Client: The target is a DUF2007 domain-containing protein from Bacillales, possibly just one domain of it: METTLTAAFKKKTDLDLAAKALRKQGVLDLRIHNVIENKESSGTTTYSMDVFVEKSRWRQAEDTLIRHGGQL

My starting antibody Fv is: VH: EVQLQQSGPELVQPGASVKISCKTSGYDITEYRVHWVKQSHGKSLEWIGGILAWSGYISYKQSFKDKATLTVDKSSSTAYMELNSLTSEDSAVYYCATIFEAYWGQGTLVTVSA VL: DILLTQSPAILSVSPGERVSFSCRASQSVNNRLHWFQQRINGSPRLLIEYASTLASGIPSRFSGSGSGTDFTLTINSVESEDIADYYCQQAYKLLTTFGSGTKLEIK

Here is the predicted structure of the unmutated complex.
């Protein structure tokens, strides 16, 4: 009944806005993880979000992640 | 500082019900799922279910669907788990946990007497 | 449900030794595998999240590795305070599960 979407964000503020919107949509859960990425240049951090949604609503969640700059 | 304070030990008779409380502080209880975990003496951890207060969504492990009822009182920042129709197999320590299990309550011992 | 099998059930080592704990999942959980420590009479304590990320306040002698189905928790040099039970947990599915546990004893 559930599915999981994972998106990466370059900006924490974009992730926070996405999370707020997803909570308002009534997603089943979400989990945020700060990913320290391989560095070809100095010091970038990627922020990751796992979104647990009902299978019937996964497209709405995906659209929200993309609208806020999420890379699936 | 995030804290989860559980209600005290319970000694109950078979067939009774018990309601365990988990009072949270230091964060917004509505933002994170509260999980409940059972640990029988000398046994591993067993997930019971979780409740996300901002949506009201509750998930249960199938074996606990008819045993446990999860609720949250947002105004007191307290999560509850009620266990019904108790048997000796329900004797265990029960934990609440939140913020992706980074924070745990101290556990509540439930003993079902014969 | 995703089953997590931990082996061995009991590890017995001397202080200062390197020890490794195994957790195997019945299906891929990507890196959504977390590790917990539980000392006697204590609540579980998060050690490692996302297979390899040290949780806040956890000593650097702890490390985690693996992805997919095979995961390892390692203590580089065991200390007496590490006497505990160790559990893995998958959070790949909303229906989260815990492993069977491994007890660490110090000789």
């Amino acid at each position: 009944m559930e599915t999981t979407l994972t998106a990466a964000f370059k900006k924490k503020t974009d992730l926070d806005l996405a999370a707020k919107a997803l909570r308002k949509q009534g997603v089943l859960d979400l989990r945020i993880h700060n990913v320290i990425e391989n560095k070809e240049s100095s010091g970038t951090t990627t922020y990751s979000m796992d979104v647990f949604v009902e299978k019937s609503r996964w497209r709405q969640a995906e659209d929200t992640l993309i609208r806020h700059g999420g890379q699936l | 500082e995030v804290q989860l304070q559980q209600s005290g030990p319970e000694l109950v008779q078979p067939g009774a019900s018990v309601k365990i409380s988990c009072k949270t502080s230091g964060y917004d209880i509505t933002e994170y799922r509260v999980h409940w975990v059972k640990q029988s003496h000398g046994k591993s951890l067993e997930w019971i279910g979780g409740i996300l207060a901002w949506s009201g969504y509750i998930s249960y492990k199938q074996s606990f669907k008819d045993k446990a009822t999860l609720t949250v009182d947002k105004s007191s920042s307290t999560a509850y788990m009620e266990l019904n129709s108790l048997t000796s197999e329900d004797s265990a320590v029960y934990y609440c946990a939140t913020i992706f299990e980074a924070y745990w309550g101290q556990g509540t011992l439930v003993t079902v007497s014969a | 449900d995703i089953l997590l099998t931990q082996s061995p059930a009991i590890l017995s080592v001397s202080p200062g030794e390197r020890v490794s704990f195994s957790c195997r999942a019945s299906q891929s959980v990507n890196n959504r595998l977390h590790w917990f420590q539980q000392r006697i009479n204590g609540s579980p304590r998060l050690l490692i999240e996302y297979a390899s990320t040290l949780a806040s306040g956890i000593p650097s002698r702890f490390s985690g590795s693996g992805s997919g189905t095979d995961f390892t928790l390692t203590i580089n040099s065991v200390e007496s305070e590490d006497i505990a039970d160790y559990y893995c947990q998958q959070a790949y599915k909303l229906l989260t599960t815990f492993g069977s546990g491994t007890k660490l004893e110090i000789k």

Where is the site?

Consultant: Mainly on strands, along L28 to H33 and at E2, T4, T6, D50 and F52, with helix residue R23 and loop residues G26 and V27 at one edge. Numbering is sequential along each chain. Binder residues carry VH or VL, and the rest are the target's. All structures here are models, and their binding effects are computed rather than measured.

Client: VH Y57 rests on L28, while VL R32 hydrogen-bonds to T6 and forms a salt bridge with D50. Give me a call on VH Y57T with VL R32E: keep, cut, or indifferent?

Consultant: Cut; predicted binding worsens. The mutant has no reliable pose to read contacts from. Glutamate may repel D50, but either change could be responsible.

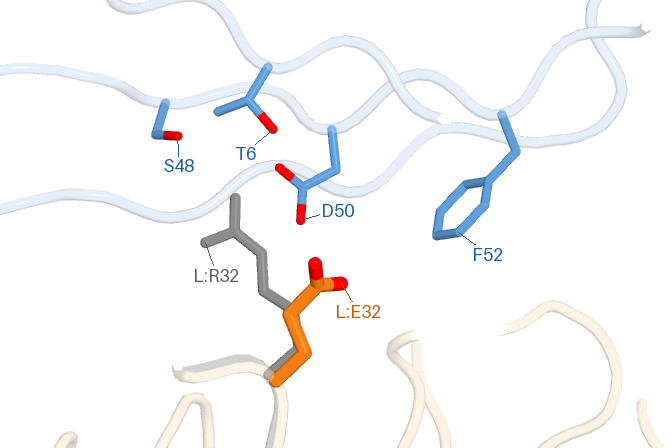
VL R32E overlaid on the earlier pose near T6, D50 and F52, with the old side chain gray, the new orange and target residues blue. Here and below, any dashes link polar atoms that lie close in one sampled model; only those that persist from model to model count as bonds in the text.

Client: VH F100, in CDR-H3, lies against L30 and R31. Can the VH F100Y mutant out-bind the baseline?

Consultant: Yes, in the prediction, and it becomes the baseline. Tyrosine stays against R31 and hydrogen-bonds to the L30 backbone. Its hydroxyl probably satisfies an exposed strand edge, which phenylalanine cannot do.

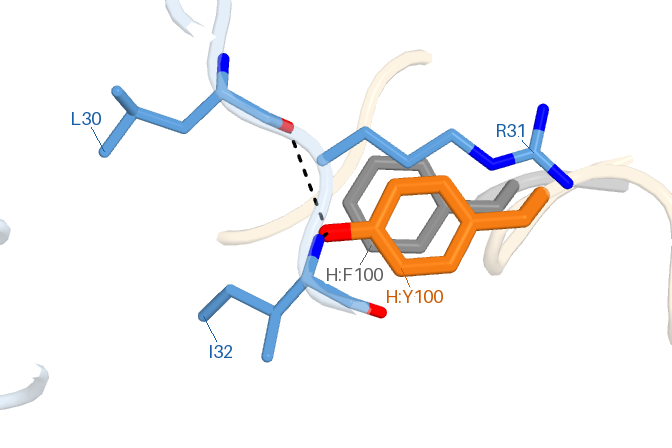
VH F100Y beside L30, R31 and I32.

Client: VH R33 in CDR-H1 salt-bridges D29, and VH W54 in CDR-H2 covers R23 and V27. Would you expect VH R33M with VH W54A to destabilise the complex?

Consultant: No, it is predicted to be greatly stabilised, so both carry forward. Methionine lies against D29, and alanine against R23. VH E31 gains a backbone hydrogen bond to R23, and VH S55 reaches R23 and G26, though some hydrogen bonds elsewhere disappear. Less bulk may let the loops settle closer, but neither change gets individual credit.

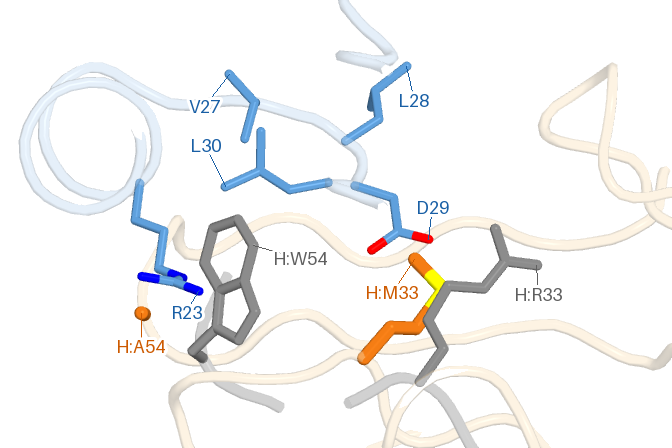
VH R33M and VH W54A with R23, V27 and D29.

Client: VH L52 in CDR-H2 also sits against D29. Weaker or stronger: the binder with VH L52S?

Consultant: Much weaker, by prediction. Serine only grazes V27 and L28, and VH A54 and VH S55 lose their packing against R23. New hydrogen bonds to D29 elsewhere don't compensate. Leucine's nonpolar bulk probably seats this loop.

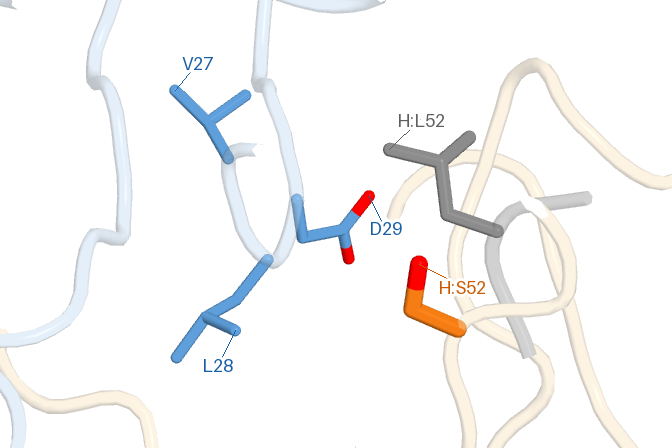
VH L52S near V27, L28 and D29.

Client: VH Y57 now spans G26 to L28 and hydrogen-bonds to E54 and R57. VH Y100 touches R31 and I32, bonding to the I32 backbone. Keep, cut, or indifferent on VH Y57S with VH Y100H?

Consultant: Keep; computed binding improves, making this the baseline. Serine hydrogen-bonds to the G26 and V27 backbone and still touches L28, while histidine preserves tyrosine's contacts. A short polar side chain may fit the target's loop more snugly, though the pair's effects can't be separated.

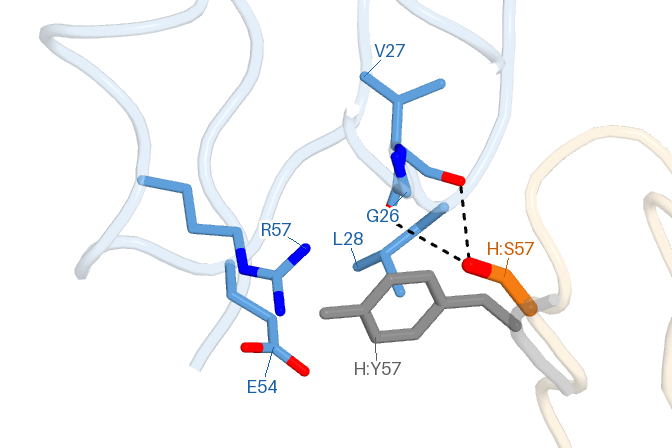
VH Y57S with G26, V27, L28, E54 and R57.

Client: VH M33 leans on D29. Can VH M33F beat the baseline?

Consultant: No, it is predicted to fall short. Phenylalanine touches V27 and L28 as well, but VH L52 leaves D29 and VH A54 leaves R23. The rigid ring seems to displace its neighbours.

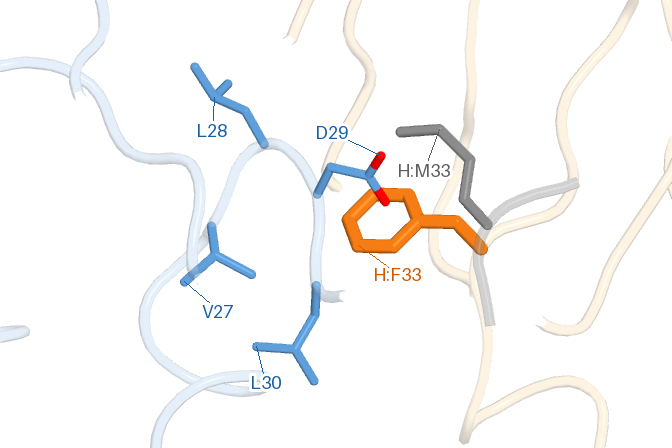
VH M33F beside V27, L28 and D29.

Client: VL Y50 in CDR-L2 rests against H33. Would VL Y50H destabilise the complex?

Consultant: No, predicted stability stays about the same, so the baseline stands. Histidine keeps the contact and adds a hydrogen bond to H33, which may merely replace one with water.

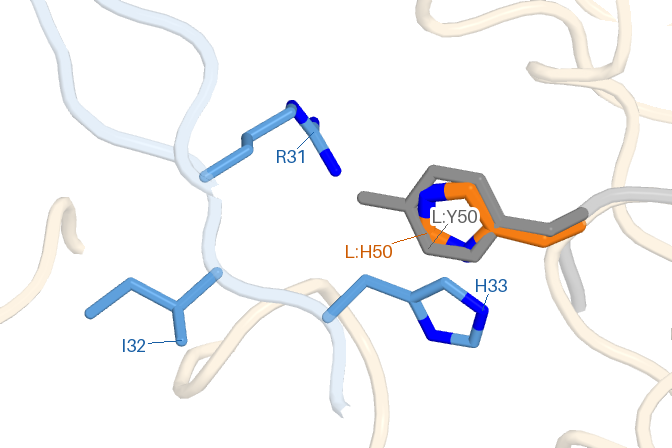
VL Y50H near R31, I32 and H33.

Client: VH H100 holds R31 and I32, and VL R32 engages T6 and D50. Weaker or stronger with VH H100Y and VL R32I?

Consultant: Far weaker in the model. Tyrosine makes histidine's contacts, but isoleucine loses the T6 bond and hardly reaches D50. The missing salt bridge is a likely cost, though the return to tyrosine may contribute.

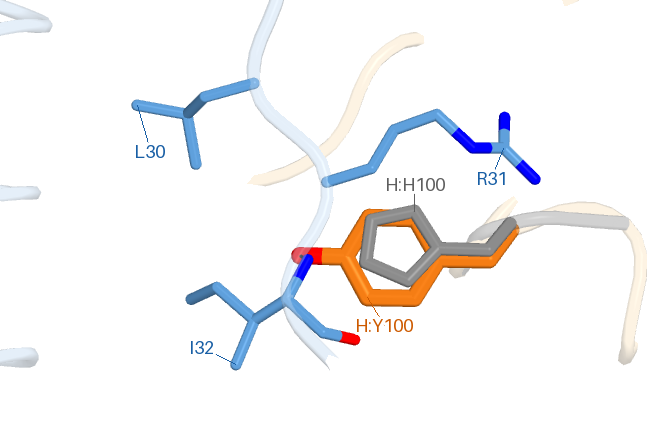
VH H100Y beside L30, R31 and I32.

Client: VH L52 contacts D29, and VH S57 bonds to the G26 and V27 backbone. What's your call on VH L52D with VH S57Y?

Consultant: Cut; predicted binding worsens sharply. The binder adopts a different pose, with both new residues against H68 and the tyrosine also on L17. Repulsion from D29 and the loss of serine's fit could each disfavor the original site.

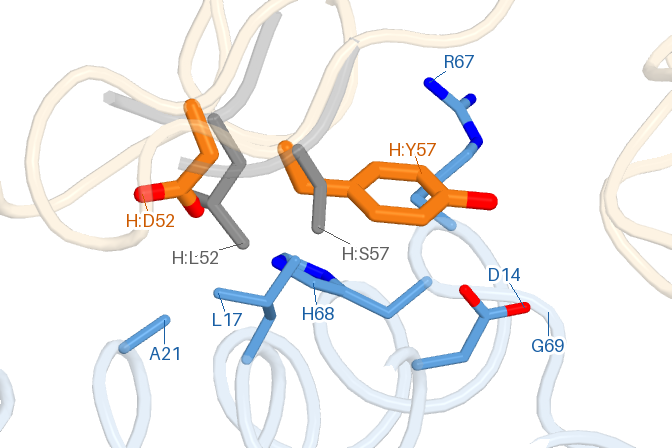
VH L52D and VH S57Y near L17 and H68, with the old binder overlaid on the mutant's pose.

Client: Framework residue VL E49 just brushes H33, and VL L94 in CDR-L3 contacts E2, L28 and F52. Can VL E49H with VL L94R out-bind the baseline?

Consultant: No, they tie in the prediction, and neither is kept. Histidine remains peripheral. Arginine retains leucine's contacts, reaches D29 and salt-bridges E2, but VH S57 loses its bond to V27, perhaps offsetting that gain.

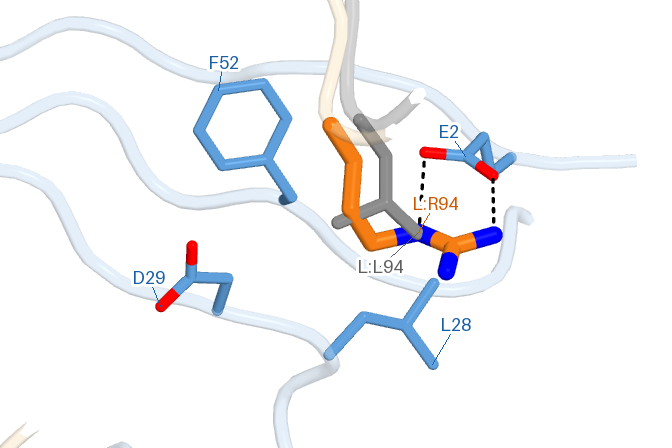
VL L94R among E2, L28, D29 and F52.

Client: With VH H100 bonded to the I32 backbone and VL E49 skimming H33, would you expect VH H100M with VL E49Y to destabilise the complex?

Consultant: No, modelled stability is about level, so the baseline stays. Methionine lies against R31 and I32 without the hydrogen bond, and tyrosine settles against H33. Either that bond is dispensable or the added packing compensates.

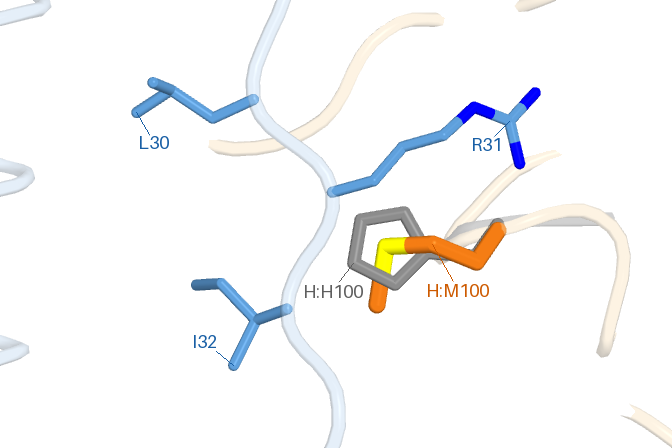
VH H100M beside L30, R31 and I32.

Client: VH L52 sits on D29 and VH A54 on R23. Weaker or stronger with VH L52D and VH A54Y?

Consultant: Much weaker, as predicted binding goes. Aspartate salt-bridges R23 and tyrosine touches R23 and K24, but VH E31 and VH S55 lose their packing on R23. The new contacts seem to cost the loops their close fit.

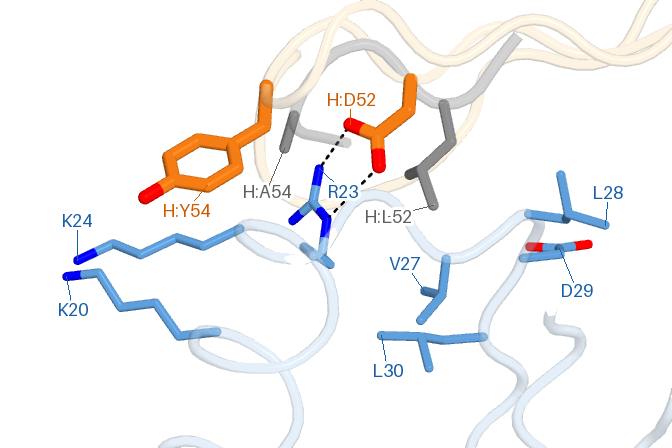
VH L52D and VH A54Y near R23, K24 and D29.

Client: VH S55 touches R23, G26 and V27, bonding to the V27 backbone, and VL Y50 touches H33. Keep, cut, or indifferent on VH S55N with VL Y50N?

Consultant: Indifferent; predicted binding is flat, so neither carries forward. VH N55 bonds to the R23 and V27 backbone and VL N50 to H33, while VH L52 slips from D29 to V27. It looks like an even exchange.

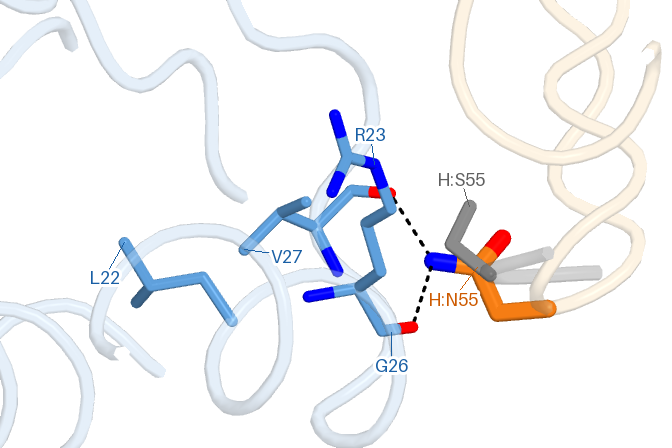
VH S55N with R23, G26 and V27.

Client: From those same serine and tyrosine contacts, can VH S55G with VL Y50N outdo the baseline?

Consultant: No, it is a computed tie, and the baseline remains. Glycine bonds backbone to backbone with R23, and asparagine again bonds to H33. The serine side chain appears replaceable, perhaps because the backbone can supply a bond itself.

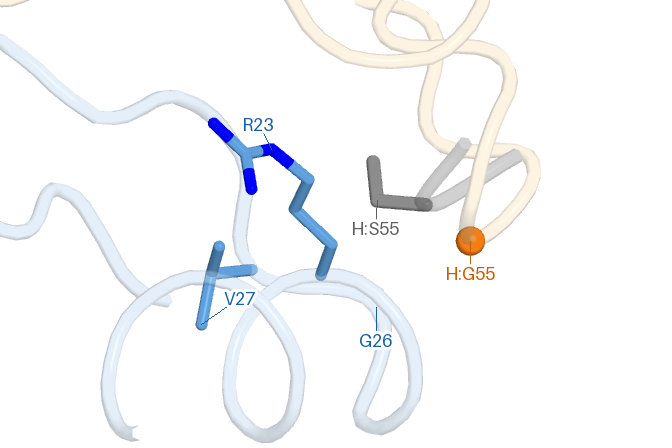
VH S55G near R23, G26 and V27.

Client: VH H35 in CDR-H1 makes only glancing contact with D29 and R31. Would VH H35E destabilise the complex?

Consultant: Yes, the predicted loss is large. Glutamate salt-bridges R31 but sits close to the negative D29, and VH L52 and VH S55 lose contacts. Repulsion probably outweighs the new pairing.

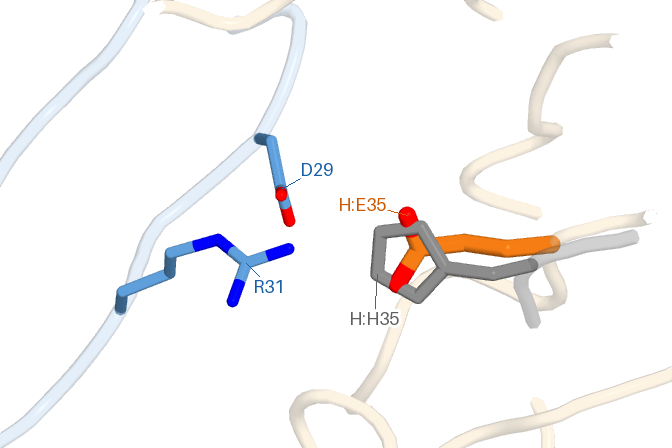
VH H35E between D29 and R31.

Client: Back to VH H100 on R31 and I32, and VL R32 on T6 and D50. Weaker or stronger with VH H100Y and VL R32V?

Consultant: The prediction is far weaker. Tyrosine keeps the I32 backbone bond, while valine scarcely meets D50. As with isoleucine, losing arginine's reach and charge is the likely cause, though it isn't isolated.

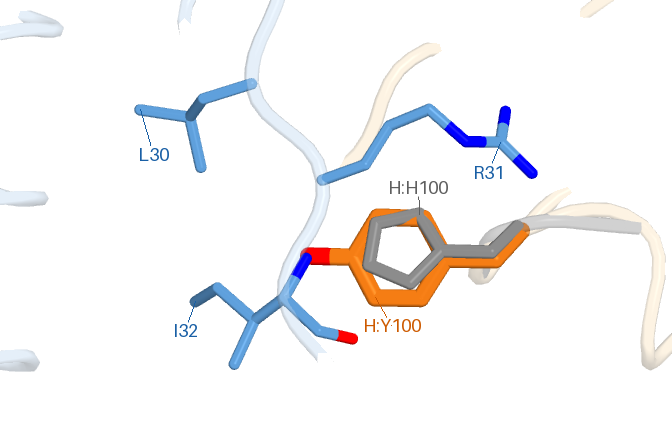
VH H100Y with L30, R31 and I32.

Client: Give me a call on VL Y50Q, where the tyrosine lies against H33.

Consultant: Indifferent; computed binding is flat, and tyrosine stays. Glutamine also lies against H33, suggesting that this contact needs no ring.

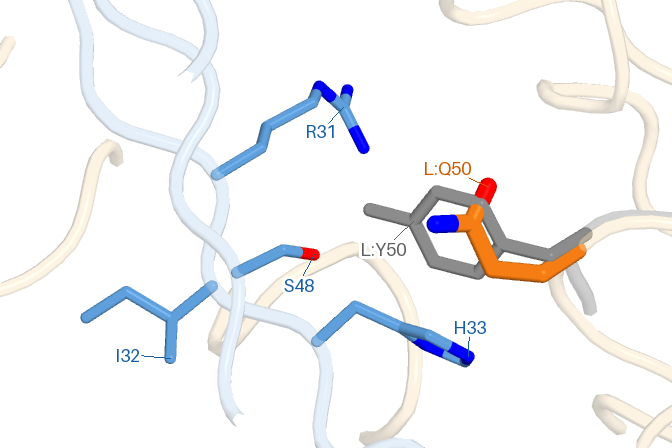
VL Y50Q near R31, H33 and S48.

Client: In CDR-L3, VL Y92 grazes T4 and F52, and VL L94 meets E2, L28 and F52. Can VL Y92D with VL L94E out-bind the baseline?

Consultant: No, it falls far short in the prediction, and the pose shifts. VL D92 makes a backbone hydrogen bond to T4, but VL E94 hardly touches E2 and leaves L28 and F52. Added negative charge probably suits neither E2 nor that nonpolar patch.

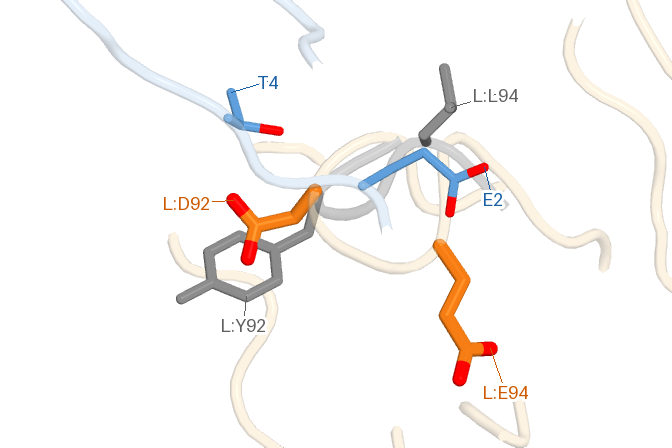
VL Y92D and VL L94E near E2 and T4, with the old binder overlaid on the mutant's pose.

Client: Which design is best overall?

Consultant: The one carrying VH R33M, VH W54A, VH Y57S and VH F100H. It has a confidently modelled interface and is predicted to bind far better than the start: VH: EVQLQQSGPELVQPGASVKISCKTSGYDITEYMVHWVKQSHGKSLEWIGGILAASGSISYKQSFKDKATLTVDKSSSTAYMELNSLTSEDSAVYYCATIHEAYWGQGTLVTVSA VL: DILLTQSPAILSVSPGERVSFSCRASQSVNNRLHWFQQRINGSPRLLIEYASTLASGIPSRFSGSGSGTDFTLTINSVESEDIADYYCQQAYKLLTTFGSGTKLEIK

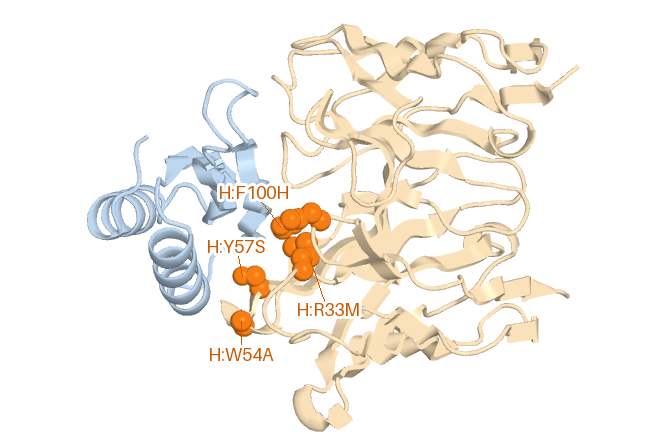
The whole final complex, with the target pale blue, the binder pale orange and side chains that differ from the start as orange spheres.

Client: What does this target want from a binder?

Consultant: The predictions favor a close fit from R23 to D29: flexible methionine at VH 33, nonpolar leucine at VH 52, and small residues at VH 54 and VH 57, the latter bonding to the target's backbone. VH 100 should cover R31 and I32, with histidine or tyrosine able to bond to the strand edge, though methionine is tolerated in one pairing. VH E101 salt-bridges R31 in the final model, but its contribution is untested.

They also favor arginine at VL 32 for T6 and D50, and leucine or arginine at VL 94 to cover L28 and F52. VL 49, VL 50 and VH 55 look permissive.

They disfavor an aromatic ring at VH 33, serine at VH 52 and glutamate at VH 35. Paired changes also caution against acids facing D29, D50 or E2, even when a salt bridge forms elsewhere.